User: A histidine on the surface of Lacticaseibacillus dihydrofolate reductase sits nestled among the side chains of a minibinder. How do mutations in that binder change the fit?

The target: MVTFLWAQDQAGTIGQAGHLPWHLPDDLKFFKATTLGQLMLVGRTTYEGLPQRPLPGRTNLVLTRRHDYAAPGAVMVHSVADALTYATMHPGSELIVTGGAQVFTAFMPVVQTLLVTRIAGQFAGDVTMPPVPWVEFKRVSAKAVSGPTPELAHVFEKWERQTPVTLSLAEQ

The starting binder: MKIEEFLEWFKKKYPEIDQDLVRKLVEFEIEHKKGGSYSLAFMLAYLYKVLGRKPTPEEIVEESDFYLDEEQKKKLLEYLNQ

Model: That is the target's His23, which faces binder helices 3 and 4. All structures and binding effects here come from computation, not experiment.

User: The binder's loop residue Asp69 has no steady target contact. What does D69S do?

Model: It is predicted to bind worse, so the starting design remains the current lead. Ser69 grazes target Pro51, while binder Lys33 and Ser37 gain contacts with target Gly49 and His19. None of this explains the decline.

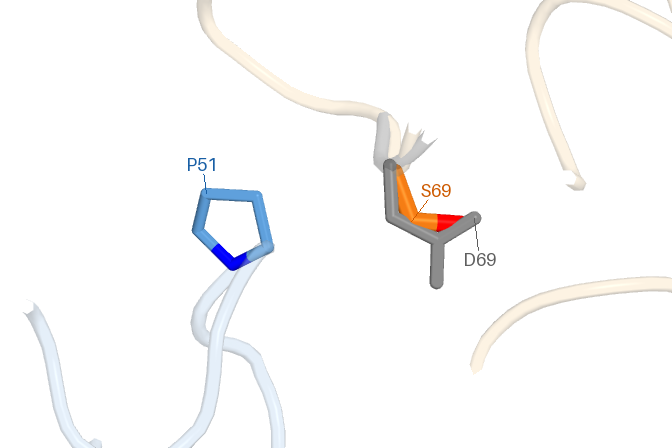
D69S near target Pro51, with the old binder laid onto the new pose; close-ups show old side chains in gray, new ones in orange and target residues in blue. Here and below, any dashes link polar atoms that lie close in one sampled model; some don't hold up in repeat predictions, and the text doesn't count them.

User: And K13H/K54Q? Lys13 in helix 1 hydrogen-bonds to the backbone of target Gln122, while loop residue Lys54 has no lasting contact.

Model: The modelled interface improves, and this mutant becomes the current lead. His13 packs against target Ala124, and Gln54 stays clear. Binder Met1, Trp9 and Lys33 gain packing with target Ala17, Gln16 and Pro51, respectively. Closer seating may explain the gain, but neither mutation can be credited alone.

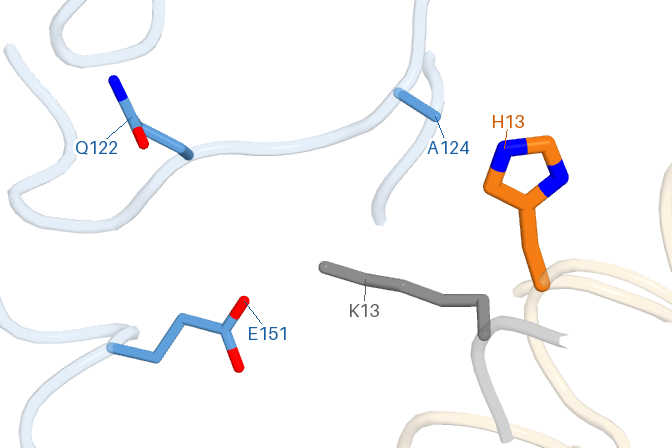
K13H with target Gln122, Ala124 and Glu151.

User: The binder's loop residue Tyr38 rests on target Ala17. What about Y38E?

Model: It is expected to hurt badly. Glu38 only brushes target His19, and binder Met1, Trp9 and Phe42 lose their contacts with target Ala17 or Gln16. A flexible, charged side chain probably cannot replace the ring's broad packing surface.

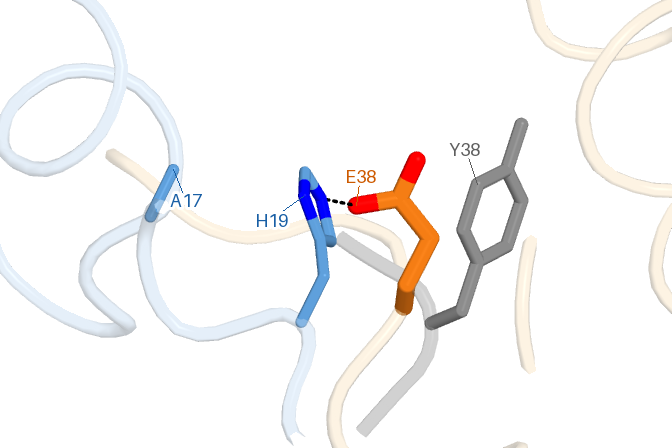
Y38E with target Ala17 and His19.

User: Phe42 in helix 3 lies against target Gln16, Pro21 and Trp22. How does F42W fare?

Model: It scores far below the current lead. Trp42 keeps target Pro21 and Trp22, reaches Phe123 and hydrogen-bonds to the Pro21 backbone. But it loses Gln16, and binder Tyr38 leaves target Ala17, so the bigger ring may disturb neighboring packing.

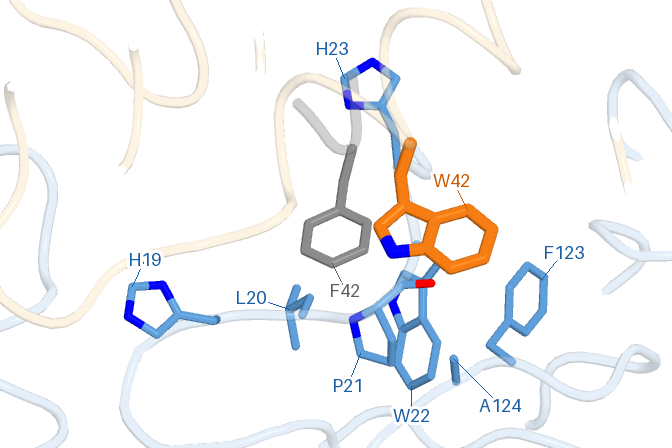
F42W with target Pro21, Trp22 and Phe123.

User: Consider K49T/Y67I. Lys49 in helix 3 forms a salt bridge with target Glu151. Tyr67 in helix 4 hydrogen-bonds to target His23 and packs against it and Leu28.

Model: Predicted binding is much worse, with no reliable placement of the binder. Threonine lacks the charge, and isoleucine the ring and hydroxyl; either loss could be responsible.

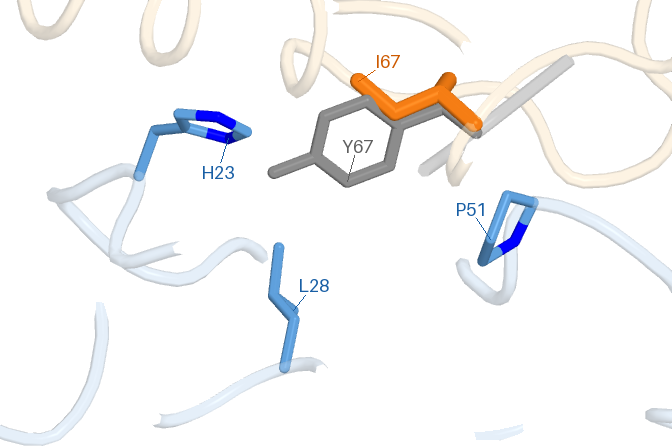
Y67I laid onto the earlier pose, with target His23, Leu28 and Pro51.

User: What if Y38L replaces the ring that rests on target Ala17?

Model: The modelled interface deteriorates sharply. The pose shifts, Leu38 packs on target His19 and hydrogen-bonds to it through its backbone, and binder Met1 loses target Ala17. Hydrophobicity alone seems insufficient here; a flat ring may matter.

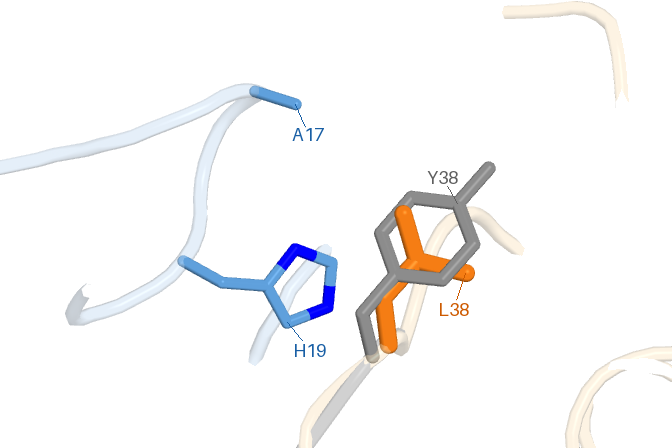
Y38L with target Ala17 and His19.

User: How about W9Y/F66L? Trp9 in helix 1 touches target Gln16 and Ala124. Phe66 in helix 4 spans target His23, Pro25, Leu28 and Lys29.

Model: The pair is expected to reduce affinity greatly. Tyr9 keeps both contacts and adds a hydrogen bond to the target's Ala124 backbone, while Leu66 retains only target Pro25 and Leu28. That shrunken coverage is a plausible cause, though the mutations are not separated.

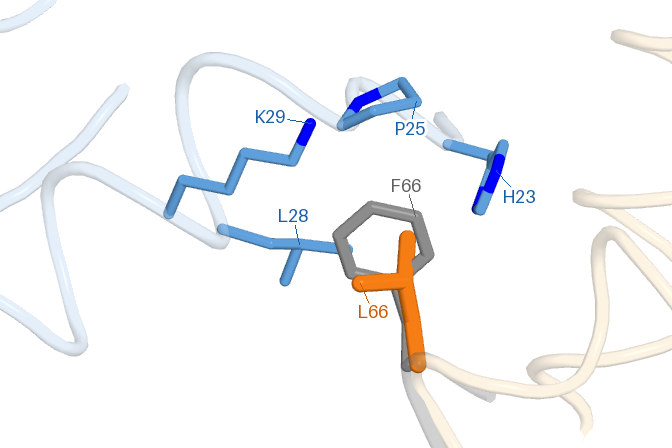
F66L with target His23, Pro25, Leu28 and Lys29.

User: Take Y38D/S39V. Tyr38 touches target Ala17, and Ser39 in helix 3 packs on target His19, with a backbone hydrogen bond to it.

Model: This mutant scores far below the current lead and has no dependable pose. Losing the ring could suffice, as glutamate and leucine suggest, so valine's share is unknown.

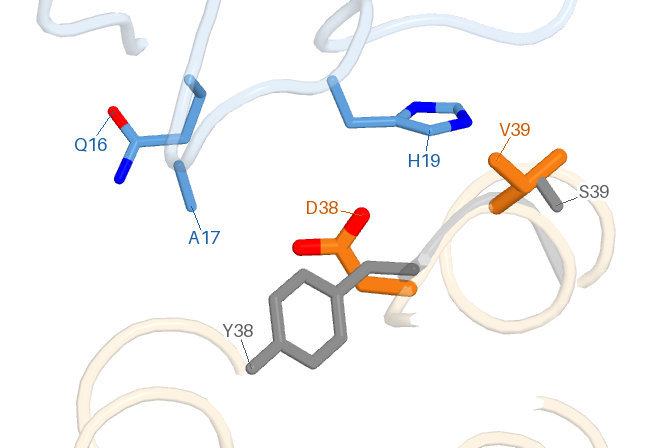
Y38D/S39V laid onto the earlier pose, with target Gln16, Ala17 and His19.

User: F42Y/F66Y adds hydroxyls to the ring on target Gln16, Pro21 and Trp22 and to the ring spanning target His23, Pro25, Leu28 and Lys29. What follows?

Model: It is predicted to bind worse. In a shifted pose, Tyr42 trades target Gln16 for Phe123 and a hydrogen bond to the Ala124 backbone, while Tyr66 loses target Lys29. Binder Met1, Trp9 and His13 also shed contacts. Accommodating either hydroxyl may cost more packing than the new bond repays.

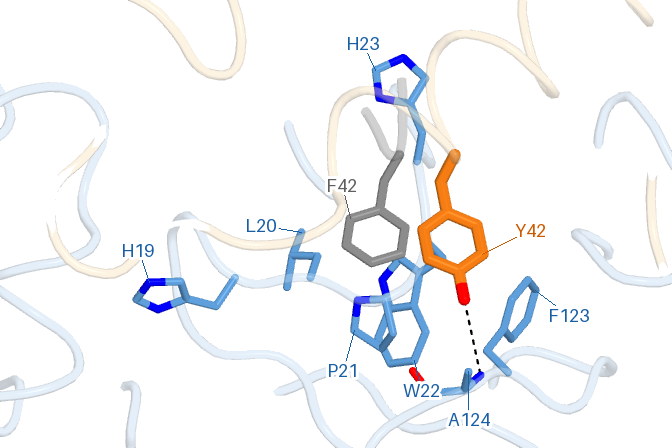
F42Y with target Pro21, Trp22, Phe123 and Ala124.

User: In the binder's loop, Gly36 has no steady contact, and Ser37 skims target His19 and Gly49. What does G36I/S37Y do?

Model: It is expected to hurt considerably. Ile36 makes a backbone hydrogen bond to target His19, Tyr37 hardly touches that residue, and binder Lys33 loses target Pro51. The loop may need small residues or glycine's flexibility.

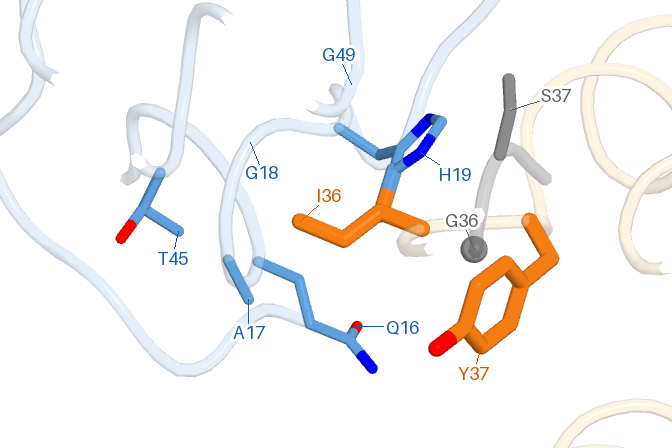
G36I/S37Y with target His19, Gly49 and nearby residues.

User: Lys33, in the same loop, packs against target Pro51. And K33S?

Model: It is expected to enhance affinity and becomes the current lead, retaining K13H/K54Q. Ser33 has no steady target contact, so its own contacts offer no explanation. Perhaps removing the long, charged side chain lets the loop settle.

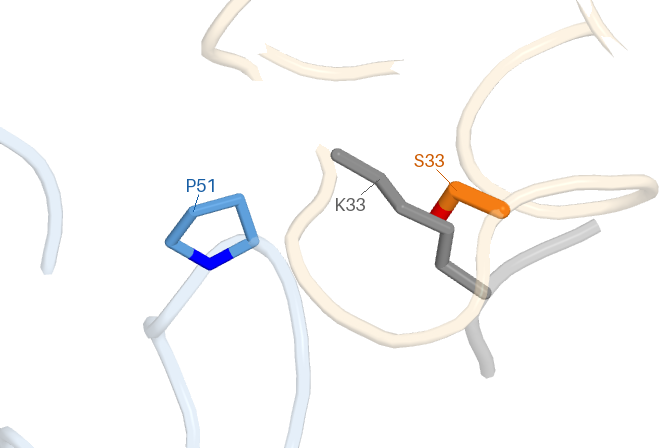
K33S with target Pro51.

User: What about V50I/F66D? Val50 in helix 3 touches target Pro148, and Phe66 covers target His23, Pro25, Leu28 and Lys29.

Model: Predicted binding is far worse. Ile50 keeps its contact, but Asp66 touches only target Leu28. A short carboxylate on this largely nonpolar patch is the likelier cause, although it is not isolated.

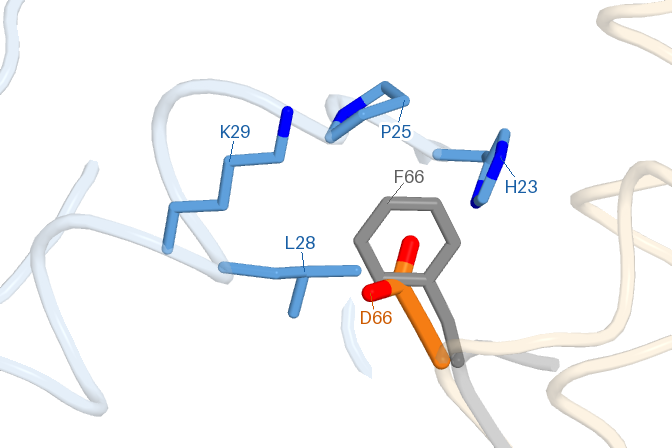
F66D with target His23, Pro25, Leu28 and Lys29.

User: Tyr38 now packs on target Ala17 and His19, with a backbone hydrogen bond to His19. Tyr79 in helix 5 has no steady contact. How does Y38F/Y79K compare?

Model: It scores about level, so the current lead stays. Phe38 preserves all those contacts, and Lys79 makes none that persist. The hydroxyl at 38 appears dispensable.

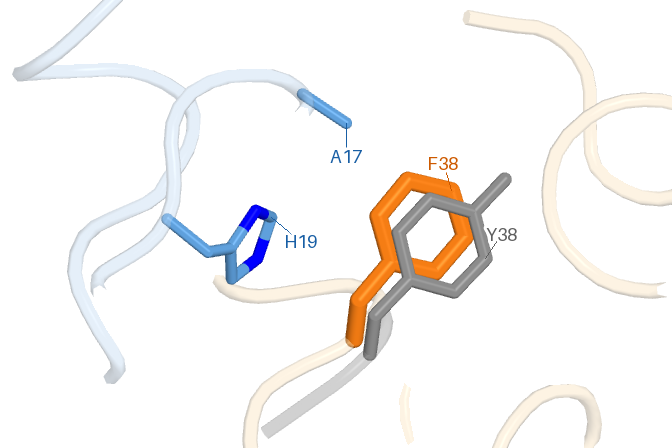
Y38F with target Ala17 and His19.

User: Ser33 has no lasting hold on the target. What does S33A change?

Model: Predicted binding is essentially unchanged, and serine is kept. Ala33 also stays clear, suggesting that serine's advantage over lysine comes from its small size or lack of charge, not its hydroxyl.

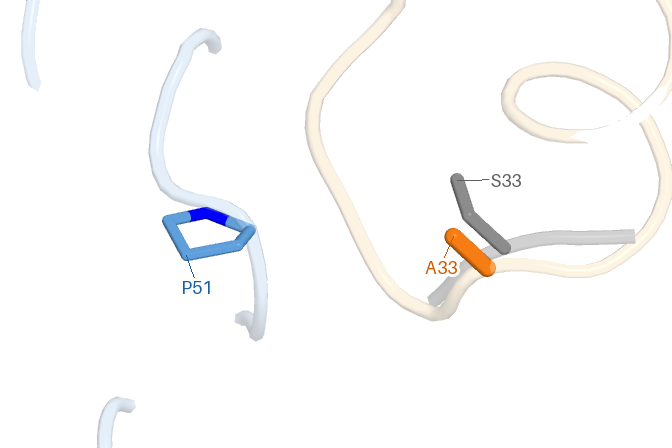
S33A with target Pro51.

User: And E29A/Y38F? Binder Glu29 in helix 2 has no steady contact, while Tyr38 meets target Ala17 and His19.

Model: The modelled interface is about as good, and neither mutation is carried forward. Ala29 stays off the target and Phe38 again keeps tyrosine's contacts, supporting the ring as the useful feature.

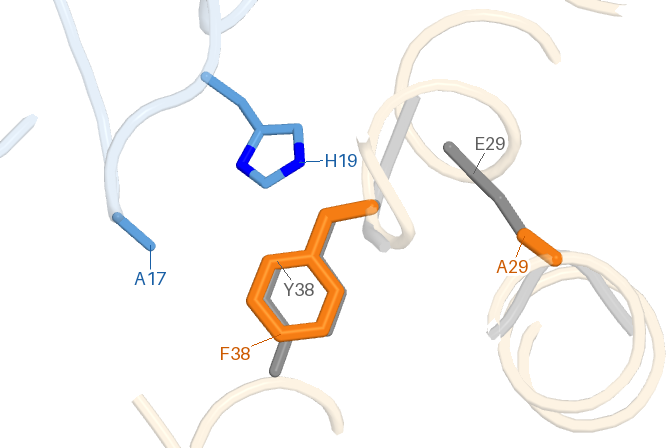
E29A/Y38F with target Ala17 and His19.

User: Consider F42M/E63Q. Phe42 packs on target Gln16, Pro21 and Trp22. Glu63 in helix 4 lies against target His23 and hydrogen-bonds to it.

Model: These are expected to reduce affinity severely, and no convincing pose emerges. Methionine gives up a rigid ring, and glutamine a charged hydrogen-bond acceptor; their effects cannot be told apart.

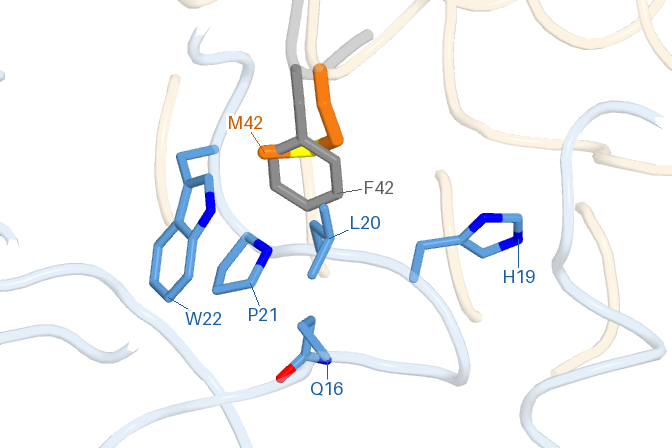
F42M with target Gln16, Pro21, Trp22 and nearby residues.

User: Met43 in helix 3 also packs against target His23. What happens with M43S?

Model: The modelled interface deteriorates greatly. Ser43 still touches His23, so no lost partner explains it. A small polar side chain probably covers the histidine less fully and may weaken the helix.

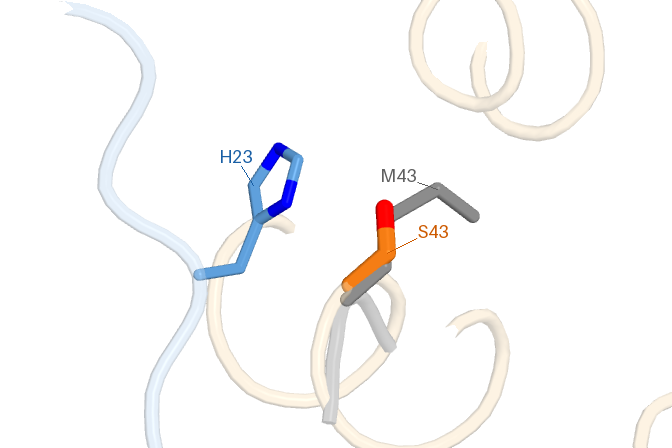
M43S with target His23.

User: Which design comes out best overall?

Model: The K13H/K33S/K54Q mutant, which is predicted to bind far better than the start, with a confidently modelled interface. Its Gly35 and Gly36 form backbone-to-backbone hydrogen bonds with target Pro51 and Leu50, respectively.

Its sequence: MKIEEFLEWFKKHYPEIDQDLVRKLVEFEIEHSKGGSYSLAFMLAYLYKVLGRQPTPEEIVEESDFYLDEEQKKKLLEYLNQ

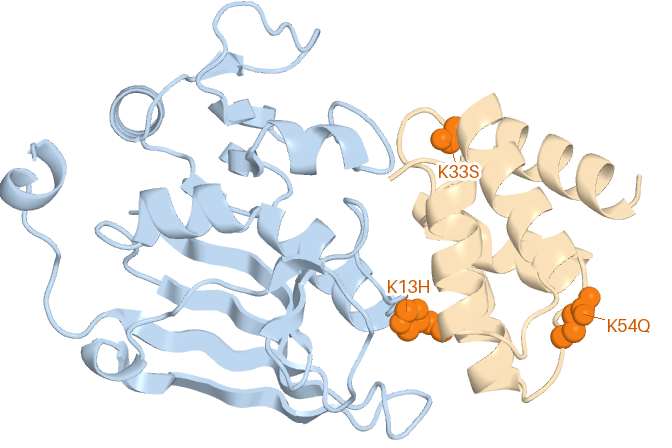
The final complex, with the target pale blue, the binder pale orange and side chains that differ from the start as orange spheres.

User: What does this target want from a binder?

Model: The predictions favor surrounding target His23 with Met43, the rings of Tyr46 and Phe66, and hydrogen bonds from Glu63 and Tyr67. They favor phenylalanine at binder position 42 against target Pro21 and Trp22, and tyrosine or phenylalanine at 38 against target Ala17 and His19. Binder Trp9 and His13 cover target Ala124, while Tyr46 and Val50 meet target Pro148. Tyr46 is never varied, and support for positions 9, 13, 36, 37, 63, 66 and 67 comes only from paired mutations.

They also favor a small, uncharged residue at 33 and a compact loop at 36 and 37. They disfavor losing the ring at 38, enlarging 42, placing serine at 43 or shrinking 66, and an extra hydrogen bond does not appear to repay disrupted packing.